The target is a cytoplasmic protein from Bacillus.

Target sequence: MNFKDYKVCHIYGQQMWHDQAIIIGNKEGLEQLRDMIDLALNENQSEDVFFPVDFEGYTLKIMCVEDDDKLEHLSLPYYDENYYTKSDDEISPENILKKST

Starting antibody Fv, numbered sequentially along each chain: VH: DVQLQESGPSLVKPSQTLSLTCSVTGDSIEAGVWSWIRKFPGNRLEYMGYVLAGDETKYNPSLKSRISITRDTSKNQYYLDLNSVTTEDTATYYCANYFLDYWGQGTLVTVSA VL: DIVLTQSPATLSVTPGNSVSLSCRASQSVFSNLHWYQQKSHESPRLLIKYASKLESGIPSRFRGRGRGTRFRLSINSVETEDFGMYFCQQSLKAIRTFGGGTKLEIK

The two are predicted to dock like this:
């Protein structure tokens, strides 16, 4: 399989609290990730497609949140019913950059 | 060896919906990212948007309320629908892959009364 | 949107001479800049990817350079088959944008 032109990147997020998160990619994929991080720092968000080794494609979104109050209420990337109760002011990742009135 | 081919009407009346088909051979559209681009008279190119696995889409904000890109993986085809066209939508329409290294031949669509 | 400004709009050249085409981005695109050739009645053809990487099957007389906001496409010893339109295109943002093009024509 020739990966030369593909931005290959695998992102393995936390499944449970304390799990590792792992990012593995080729040079092209990691360079794209770097450039997208820089774009998000300048514009608060960036989005593009990455490829796993099976070339199925997936969208990666990177969001830079400068509002500490929003960050304080951001939902954790893991959930454990025994240790966590959802609060009414919790913000999901999909909503973190939406304007509030 | 990936090949893309646009098909659809060459003439559309104002206020109607422009609908085009891209037929892909040599690769499956079930994976990957598939794009529509148009070229206006005067050689201006505009990236319109894409569709990928799970039917996720991304559209040029200038077209967001009017554009829809869909696919039918059983036919290995993906589609462009552009609503409420005007004469300013007259262009050559291309389908292309994610890397924009494989393009269809293009189809001229004229919007005229 | 990232605006790409190409200059000159038209470039007249005698075959055998060398030329350089410019593309300027309204903000840094790092190396996420690509060059296409389009001849009359043809679809665009990728020449250079990521500022400087020559696409397979493209003659070595084509060379790209640049990073950030300023990019150039050079054609060493222009051949008659090289006349046509040239476009730059950015891929930093998911919605790609293209430059307005440079027409390369015989002098």
């Amino acid at each position: 399989m020739n990966f030369k032109d593909y931005k290959v990147c695998h992102i393995y997020g936390q499944q449970m609290w304390h799990d590792q998160a792992i990012i593995i990619g080729n040079k092209e994929g990691l360079e794209q990730l770097r450039d997208m991080i820089d774009l998000a720092l300048n514009e608060n968000q960036s989005e593009d497609v990455f490829f796993p080794v099976d070339f199925e494609g997936y969208t990666l979104k990177i969001m830079c949140v400068e509002d500490d109050d929003k960050l304080e209420h951001l939902s954790l990337p893991y959930y454990d019913e025994n240790y966590y109760t959802k609060s009414d002011d919790e913000i999901s990742p999909e909503n973190i950059l939406k304007k509030s009135t | 060896d990936v090949q893309l081919q646009e098909s659809g009407p060459s003439l559309v009346k104002p206020s109607q919906t422009l609908s085009l088909t891209c037929s892909v051979t040599g690769d499956s559209i079930e994976a990957g990212v598939w794009s529509w681009i148009r070229k206006f008279p005067g050689n201006r190119l505009e990236y319109m948007g894409y569709v990928l696995a799970g039917d996720e889409t991304k559209y040029n904000p200038s077209l967001k309320s009017r554009i829809s890109i869909t696919r039918d993986t059983s036919k290995n085809q993906y589609y462009l629908d552009l609503n409420s066209v005007t004469t300013e939508d007259t262009a050559t329409y291309y389908c292309a892959n994610y890397f924009l290294d494989y393009w269809g031949q293009g189809t001229l669509v004229t919007v005229s009364a | 949107d990232i605006v790409l400004t190409q200059s000159p709009a038209t470039l007249s050249v005698t075959p055998g001479n060398s030329v350089s085409l410019s593309c300027r981005a309204s903000q840094s695109v790092f190396s996420n800049l690509h060059w296409y050739q389009q001849k009359s009645h043809e679809s665009p053809r990728l020449l250079i990817k990521y500022a400087s990487k020559l696409e397979s099957g493209i003659p070595s007389r084509f060379r790209g350079r640049g990073r950030g906001t300023r990019f150039r496409l050079s054609i060493n010893s222009v051949e008659t088959e090289d006349f046509g339109m040239y476009f730059c295109q950015q891929s930093l943002k998911a919605i790609r944008t293209f430059g307005g093009g440079t027409k390369l024509e015989i002098k």

All structures and changes in binding here are predictions, not measurements.

Is the mutant with heavy-chain p.Tyr98Phe and light-chain p.Tyr50Asp/p.Ala94Phe better than, worse than or the same as the starting design for binding the target?

Better, by prediction. The starting antibody cannot be placed reliably on the target. In the mutant, heavy-chain Phe98 rests against target Val49 and Phe51, light-chain Asp50 forms a salt bridge with target Lys7, and light-chain Phe94 lies against target Glu47. Shedding a hydroxyl beside hydrophobic residues and placing an acid beside a lysine could both help, but no mutation is tested alone. This mutant becomes the working design.

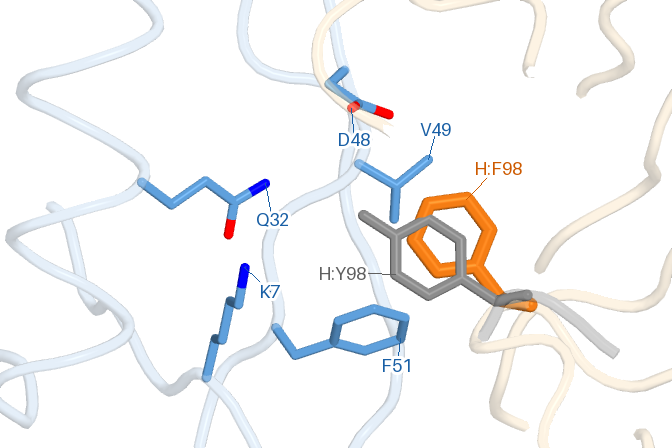
Heavy-chain p.Tyr98Phe is shown with the old side chain in gray, the new one in orange and target residues, including Val49 and Phe51, in blue. In every panel, a dashed line is a polar contact in that particular model; only those that persist from model to model count as bonds in the text.

Would heavy-chain p.Glu56Asp/p.Phe99Tyr with light-chain p.Phe94Tyr help or hurt the interaction?

Neither, really: predicted binding is about the same. Shortening heavy-chain Glu56 removes a hydrogen bond to target Thr59, but also a likely repulsion from target Glu47. Heavy-chain Tyr99 keeps the packing against target Tyr6 and Phe51 and adds packing and a backbone hydrogen bond at target Lys7, while light-chain residue 94 loosens from target Glu47. Gains and losses may cancel, and the working design stays.

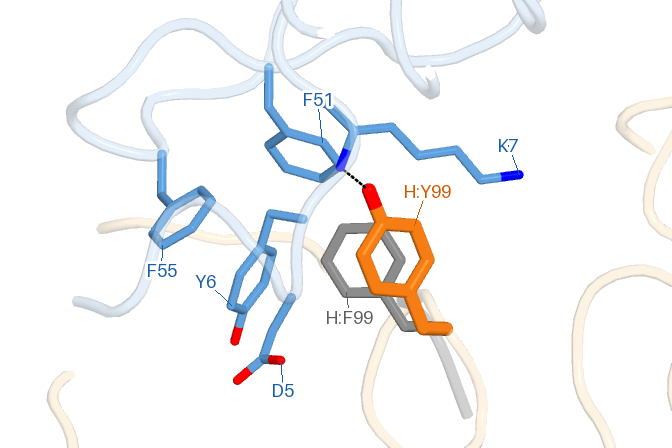
Heavy-chain p.Phe99Tyr is shown with target Tyr6, Lys7 and Phe51.

Does heavy-chain p.Ala31Pro/p.Asp101Val with light-chain p.Lys49Tyr represent an improvement in binding?

Yes, a large predicted improvement. In the heavy chain, Pro31 of CDR-H1 sits against target Phe55, which alanine only grazes, and Val101 of CDR-H3 meets target Met1, whereas aspartate has no lasting partner. Light-chain framework residue 49 trades a hydrogen bond to the target Asp5 backbone for packing against target Met1 and Tyr6.

Elsewhere, heavy-chain Phe99 and Tyr102 reach target Phe3 and heavy-chain Asp27 pairs with target Lys4, although the bridge to target Lys7 goes. Nonpolar coverage of the target's N-terminus plausibly contributes to the gain. All three mutations join the working design.

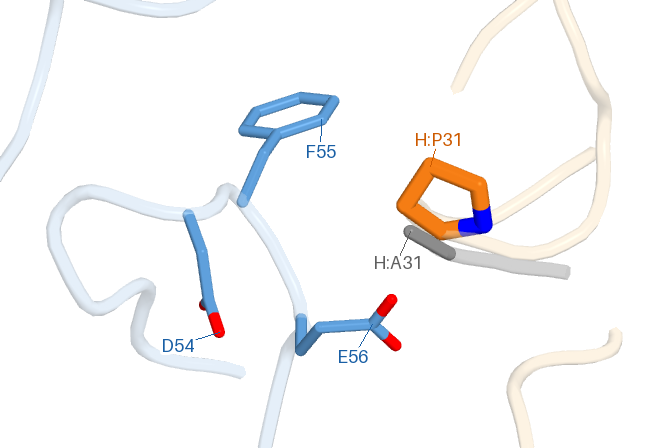
Heavy-chain p.Ala31Pro is shown with target Asp54, Phe55 and Glu56.

Will the target be bound less tightly after light-chain p.Lys53Arg?

Yes, less tightly, as modelled. This CDR-L2 residue keeps its salt bridge to target Glu28 and newly presses against target Tyr6. Heavy-chain Phe99, however, loses target Tyr6 and Phe55, and the bridge to target Lys4 breaks, despite some new CDR-H3 packing on target Phe3 and Lys4. The bulkier cation may unsettle its neighbours, and it is not kept.

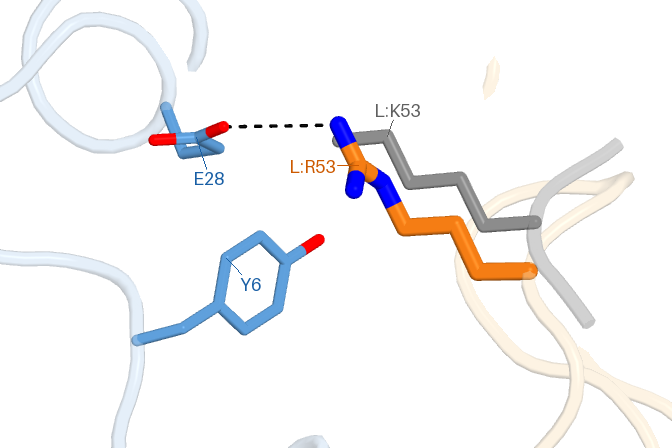
Light-chain p.Lys53Arg is shown with target Tyr6 and Glu28.

Does heavy-chain p.Glu30Asp/p.Tyr50Phe with light-chain p.Arg96Tyr strengthen binding?

No, predicted binding gets weaker. Heavy-chain residue 30 remains an acid near target Glu56, and heavy-chain residue 50 still leans on target Val49. In CDR-L3, light-chain residue 96 exchanges its salt bridge with target Asp48 for a hydrogen bond and packing. The lost charge pair is the likeliest cause, though it is not isolated. The working design stands.

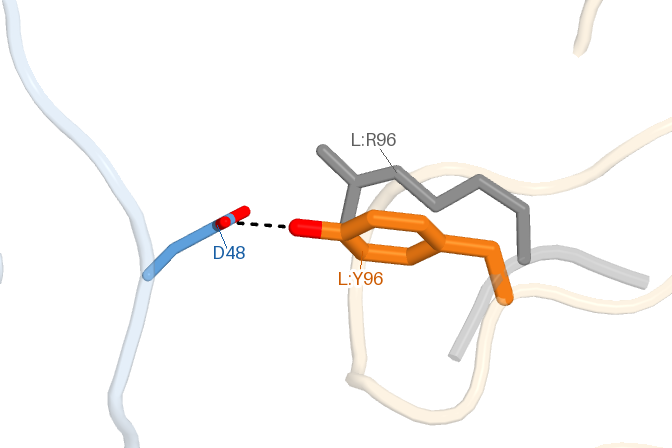
Light-chain p.Arg96Tyr is shown with target Asp48.

What is the expected effect of heavy-chain p.Glu30Tyr/p.Asn97Tyr with light-chain p.Tyr49Trp?

It is expected to diminish binding. Both new heavy-chain tyrosines settle against target Phe3, replacing a glutamate near a like charge and an asparagine with only faint contact. Yet light-chain residue 49 leaves target Met1 and Tyr6 for Glu28, heavy-chain Phe98 and Phe99 change partners, and the bridge to target Lys4 disappears. The added bulk seems to displace useful packing, and none of it is kept.

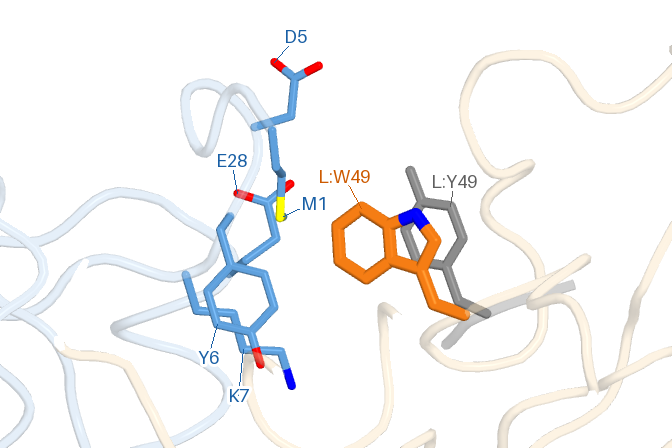
Light-chain p.Tyr49Trp is shown with target Met1, Tyr6 and Glu28.

Is heavy-chain p.Phe99Gly with light-chain p.Ser56Asp/p.Ser91Ile better than, worse than or the same as the working design?

Worse, by prediction. Heavy-chain Phe99 nestles among target Phe3, Tyr6, Phe51 and Phe55, whereas glycine merely brushes Phe3, and the antibody shifts position. Light-chain Asp56 gains a salt bridge to target Lys4 as heavy-chain Asp27 loses its own, and light-chain residue 91 stays marginal. Taking the ring out of that aromatic cluster probably outweighs any gain, and the mutant is dropped.

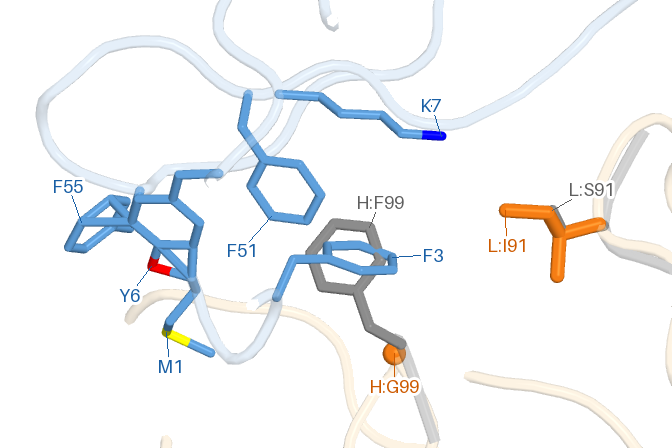
Heavy-chain p.Phe99Gly and light-chain p.Ser91Ile are shown with target Phe3, Tyr6, Phe51 and Phe55.

Would heavy-chain p.Tyr50Arg/p.Phe98Trp with light-chain p.Asp50Ala help or hurt?

Hurt, and badly, in the prediction. In CDR-H2, heavy-chain Arg50 only skims target Val49, where tyrosine packs. Heavy-chain Trp98 keeps the phenylalanine's partners, while light-chain Ala50 gives up hydrogen bonding and packing with target Tyr6. This mutant alone cannot apportion the damage, and it is set aside.

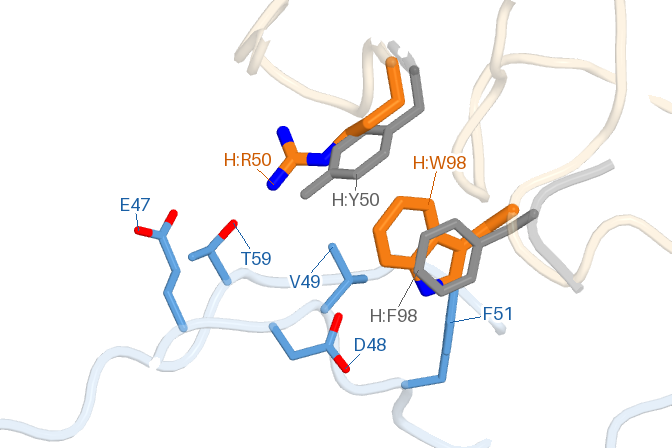
Heavy-chain p.Tyr50Arg/p.Phe98Trp is shown with target Glu47, Val49, Phe51 and Thr59.

Does heavy-chain p.Tyr50Arg on its own represent an improvement?

No, a large predicted regression. Packing against target Val49 again fades, heavy-chain Phe99 and Tyr102 release target Phe3, and the bridge to target Lys4 is lost while that to Lys7 returns. Arginine is therefore enough for a large loss, perhaps because its charge sits unpaired beside a hydrophobic residue. The working design is unchanged.

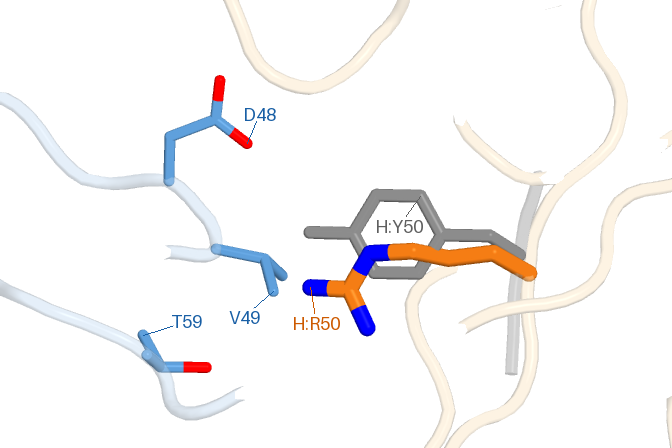
Heavy-chain p.Tyr50Arg is shown with target Asp48, Val49 and Thr59.

Will the target be bound less tightly after heavy-chain p.Gly32Ile/p.Tyr50Arg with light-chain p.Lys93Asn?

Yes, far less tightly, as computed. In the working design, heavy-chain Gly32 shares a backbone hydrogen bond with target Phe55, and light-chain Lys93 lies along target Leu39 and pairs with target Glu43. The mutant has no dependable placement, so its contacts are unknown. The arginine could account for the loss, leaving the other mutations unjudged. None is carried forward.

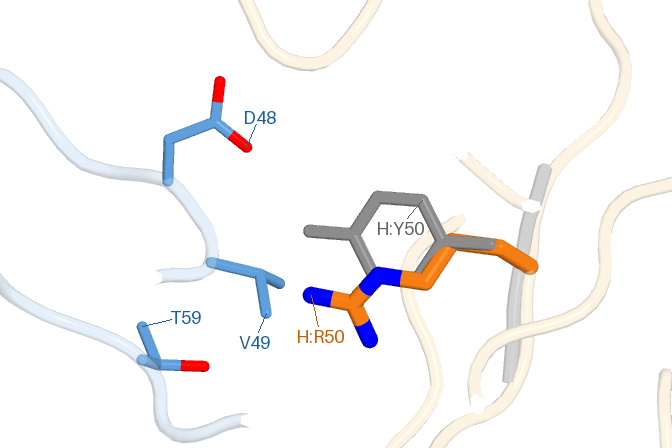
Heavy-chain p.Tyr50Arg is overlaid on the working design's pose beside target Asp48, Val49 and Thr59.

Does heavy-chain p.Pro31Gly/p.Glu56Lys with light-chain p.Tyr49Lys strengthen binding?

No, predicted binding gets much weaker. The mutations remove the proline against target Phe55, the glutamate bonded to target Thr59 and the tyrosine covering target Met1 and Tyr6. Lost packing and a more flexible CDR-H1 are plausible causes, but the modelled complex is too uncertain to show new contacts. The working design stays.

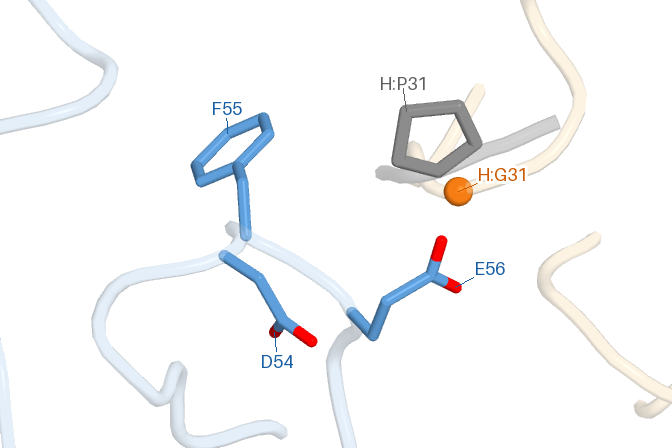
Heavy-chain p.Pro31Gly is overlaid on the working design's pose beside target Asp54, Phe55 and Glu56.

What is the expected effect of heavy-chain p.Val101Asp with light-chain p.Tyr49Lys/p.Glu55Ala?

It is expected to diminish binding. Heavy-chain Asp101 and light-chain Lys49 hydrogen-bond to target Tyr6 and the target Asp5 backbone, respectively, in place of packing on target Met1. Light-chain Ala55 lacks the glutamate's bond to that methionine's backbone, and CDR-H3 loses packing on target Phe3. Polar contacts appear to be a poor substitute for nonpolar cover here, and the mutant is dropped.

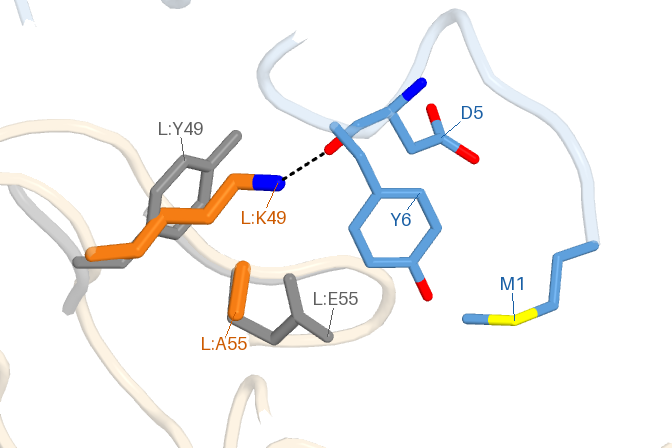
Light-chain p.Tyr49Lys/p.Glu55Ala is shown with target Met1, Asp5 and Tyr6.

Is light-chain p.Asp50Tyr/p.Glu55Ser/p.Leu92Arg better than, worse than or the same as the working design?

Far worse, by prediction. Beforehand, light-chain Asp50 engages target Tyr6, light-chain Glu55 bonds to the target Met1 backbone, and light-chain Leu92 meets Leu39 on a target helix. A charge beside that leucine may be costly, but the mutant cannot be positioned with confidence, so contacts cannot confirm it. These mutations are not kept.

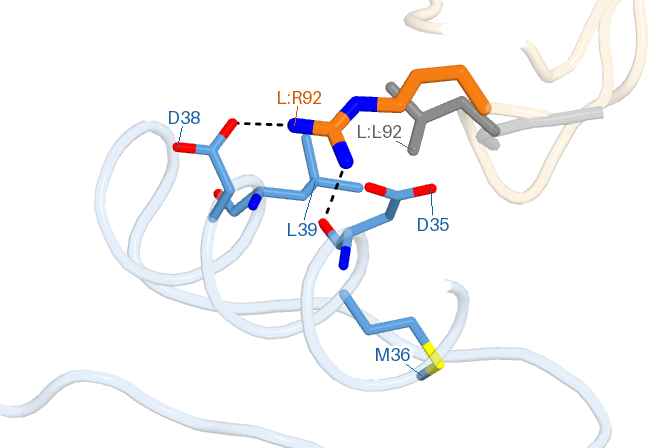
Light-chain p.Leu92Arg is shown with target Asp35, Met36, Asp38 and Leu39.

Would heavy-chain p.Gly32His/p.Tyr50Ser with light-chain p.Phe94Ile help or hurt?

Hurt, by a wide predicted margin. Heavy-chain His32 packs against target Phe55 instead of bonding to its backbone, heavy-chain Ser50 loses target Val49, and heavy-chain Phe99 loses target Phe3 and Phe55. Light-chain Ile94 makes firmer contact with target Asp48. Histidine may crowd the aromatic cluster, and serine may be too small and polar for its site. The working design stands.

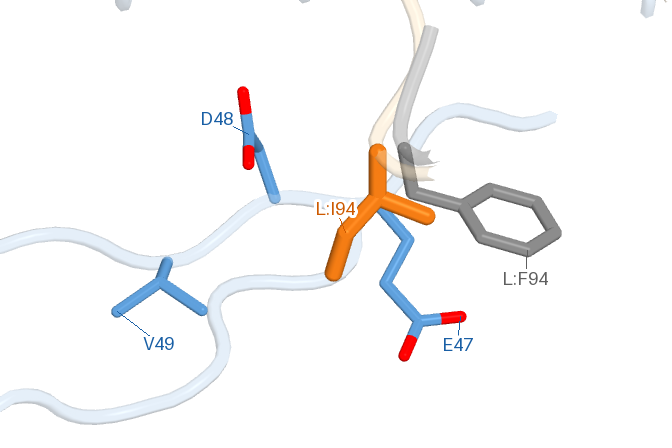
Light-chain p.Phe94Ile is shown with target Glu47, Asp48 and Val49.

Does heavy-chain p.Tyr50Ile represent an improvement in binding?

Yes, a predicted improvement. Isoleucine touches target Val49 more lightly than tyrosine does. Light-chain Ser56 gains a hydrogen bond to the target Met1 backbone, while heavy-chain Gly32 loses its bond to target Phe55. These contacts do not explain the gain well, though a compact nonpolar side chain may let the interface settle more comfortably. The mutation joins the working design.

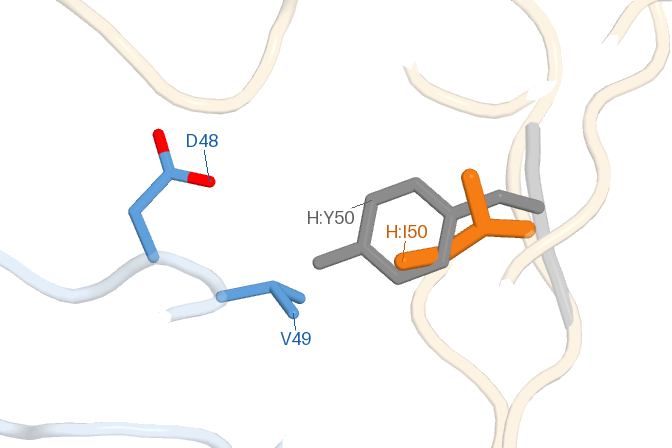
Heavy-chain p.Tyr50Ile is shown with target Asp48 and Val49.

The best design overall carries heavy-chain p.Ala31Pro/p.Tyr50Ile/p.Tyr98Phe/p.Asp101Val and light-chain p.Lys49Tyr/p.Tyr50Asp/p.Ala94Phe. Its interface is confidently modelled, and it is predicted to bind far better than the start.

Final sequence: VH: DVQLQESGPSLVKPSQTLSLTCSVTGDSIEPGVWSWIRKFPGNRLEYMGIVLAGDETKYNPSLKSRISITRDTSKNQYYLDLNSVTTEDTATYYCANFFLVYWGQGTLVTVSA VL: DIVLTQSPATLSVTPGNSVSLSCRASQSVFSNLHWYQQKSHESPRLLIYDASKLESGIPSRFRGRGRGTRFRLSINSVETEDFGMYFCQQSLKFIRTFGGGTKLEIK

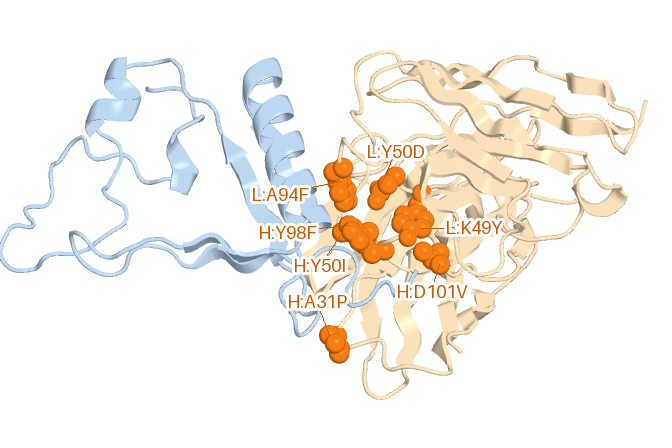
The whole complex is shown with the target in pale blue, the antibody in pale orange and side chains that differ from the start as orange spheres.

The predictions favor a binder that covers this target's nonpolar loop residues. Heavy-chain position 99 suits an aromatic ring, phenylalanine or tyrosine, at the cluster of target Phe3, Tyr6, Phe51 and Phe55. Around it, heavy-chain Phe98 meets target Val49 and Phe51, heavy-chain Pro31 meets target Phe55, and heavy-chain Tyr102 meets target Phe3, while heavy-chain Val101 and light-chain Tyr49 cover target Met1. Isoleucine is the best residue tried at heavy-chain position 50.

The favored designs also keep light-chain Leu92 against target Leu39 and light-chain Asp50 bonded to target Tyr6. They match charges too: heavy-chain Asp27 with target Lys4, and light-chain Lys53, Lys93 and Arg96 with target Glu28, Glu43 and Asp48, respectively.

Single mutations argue against arginine at heavy-chain position 50 or light-chain position 53, even with target acids nearby. Combined mutations suggest, less certainly, avoiding loss of the ring at heavy-chain position 99, extra bulk around the aromatic cluster, and charged replacements for the side chains covering target Met1.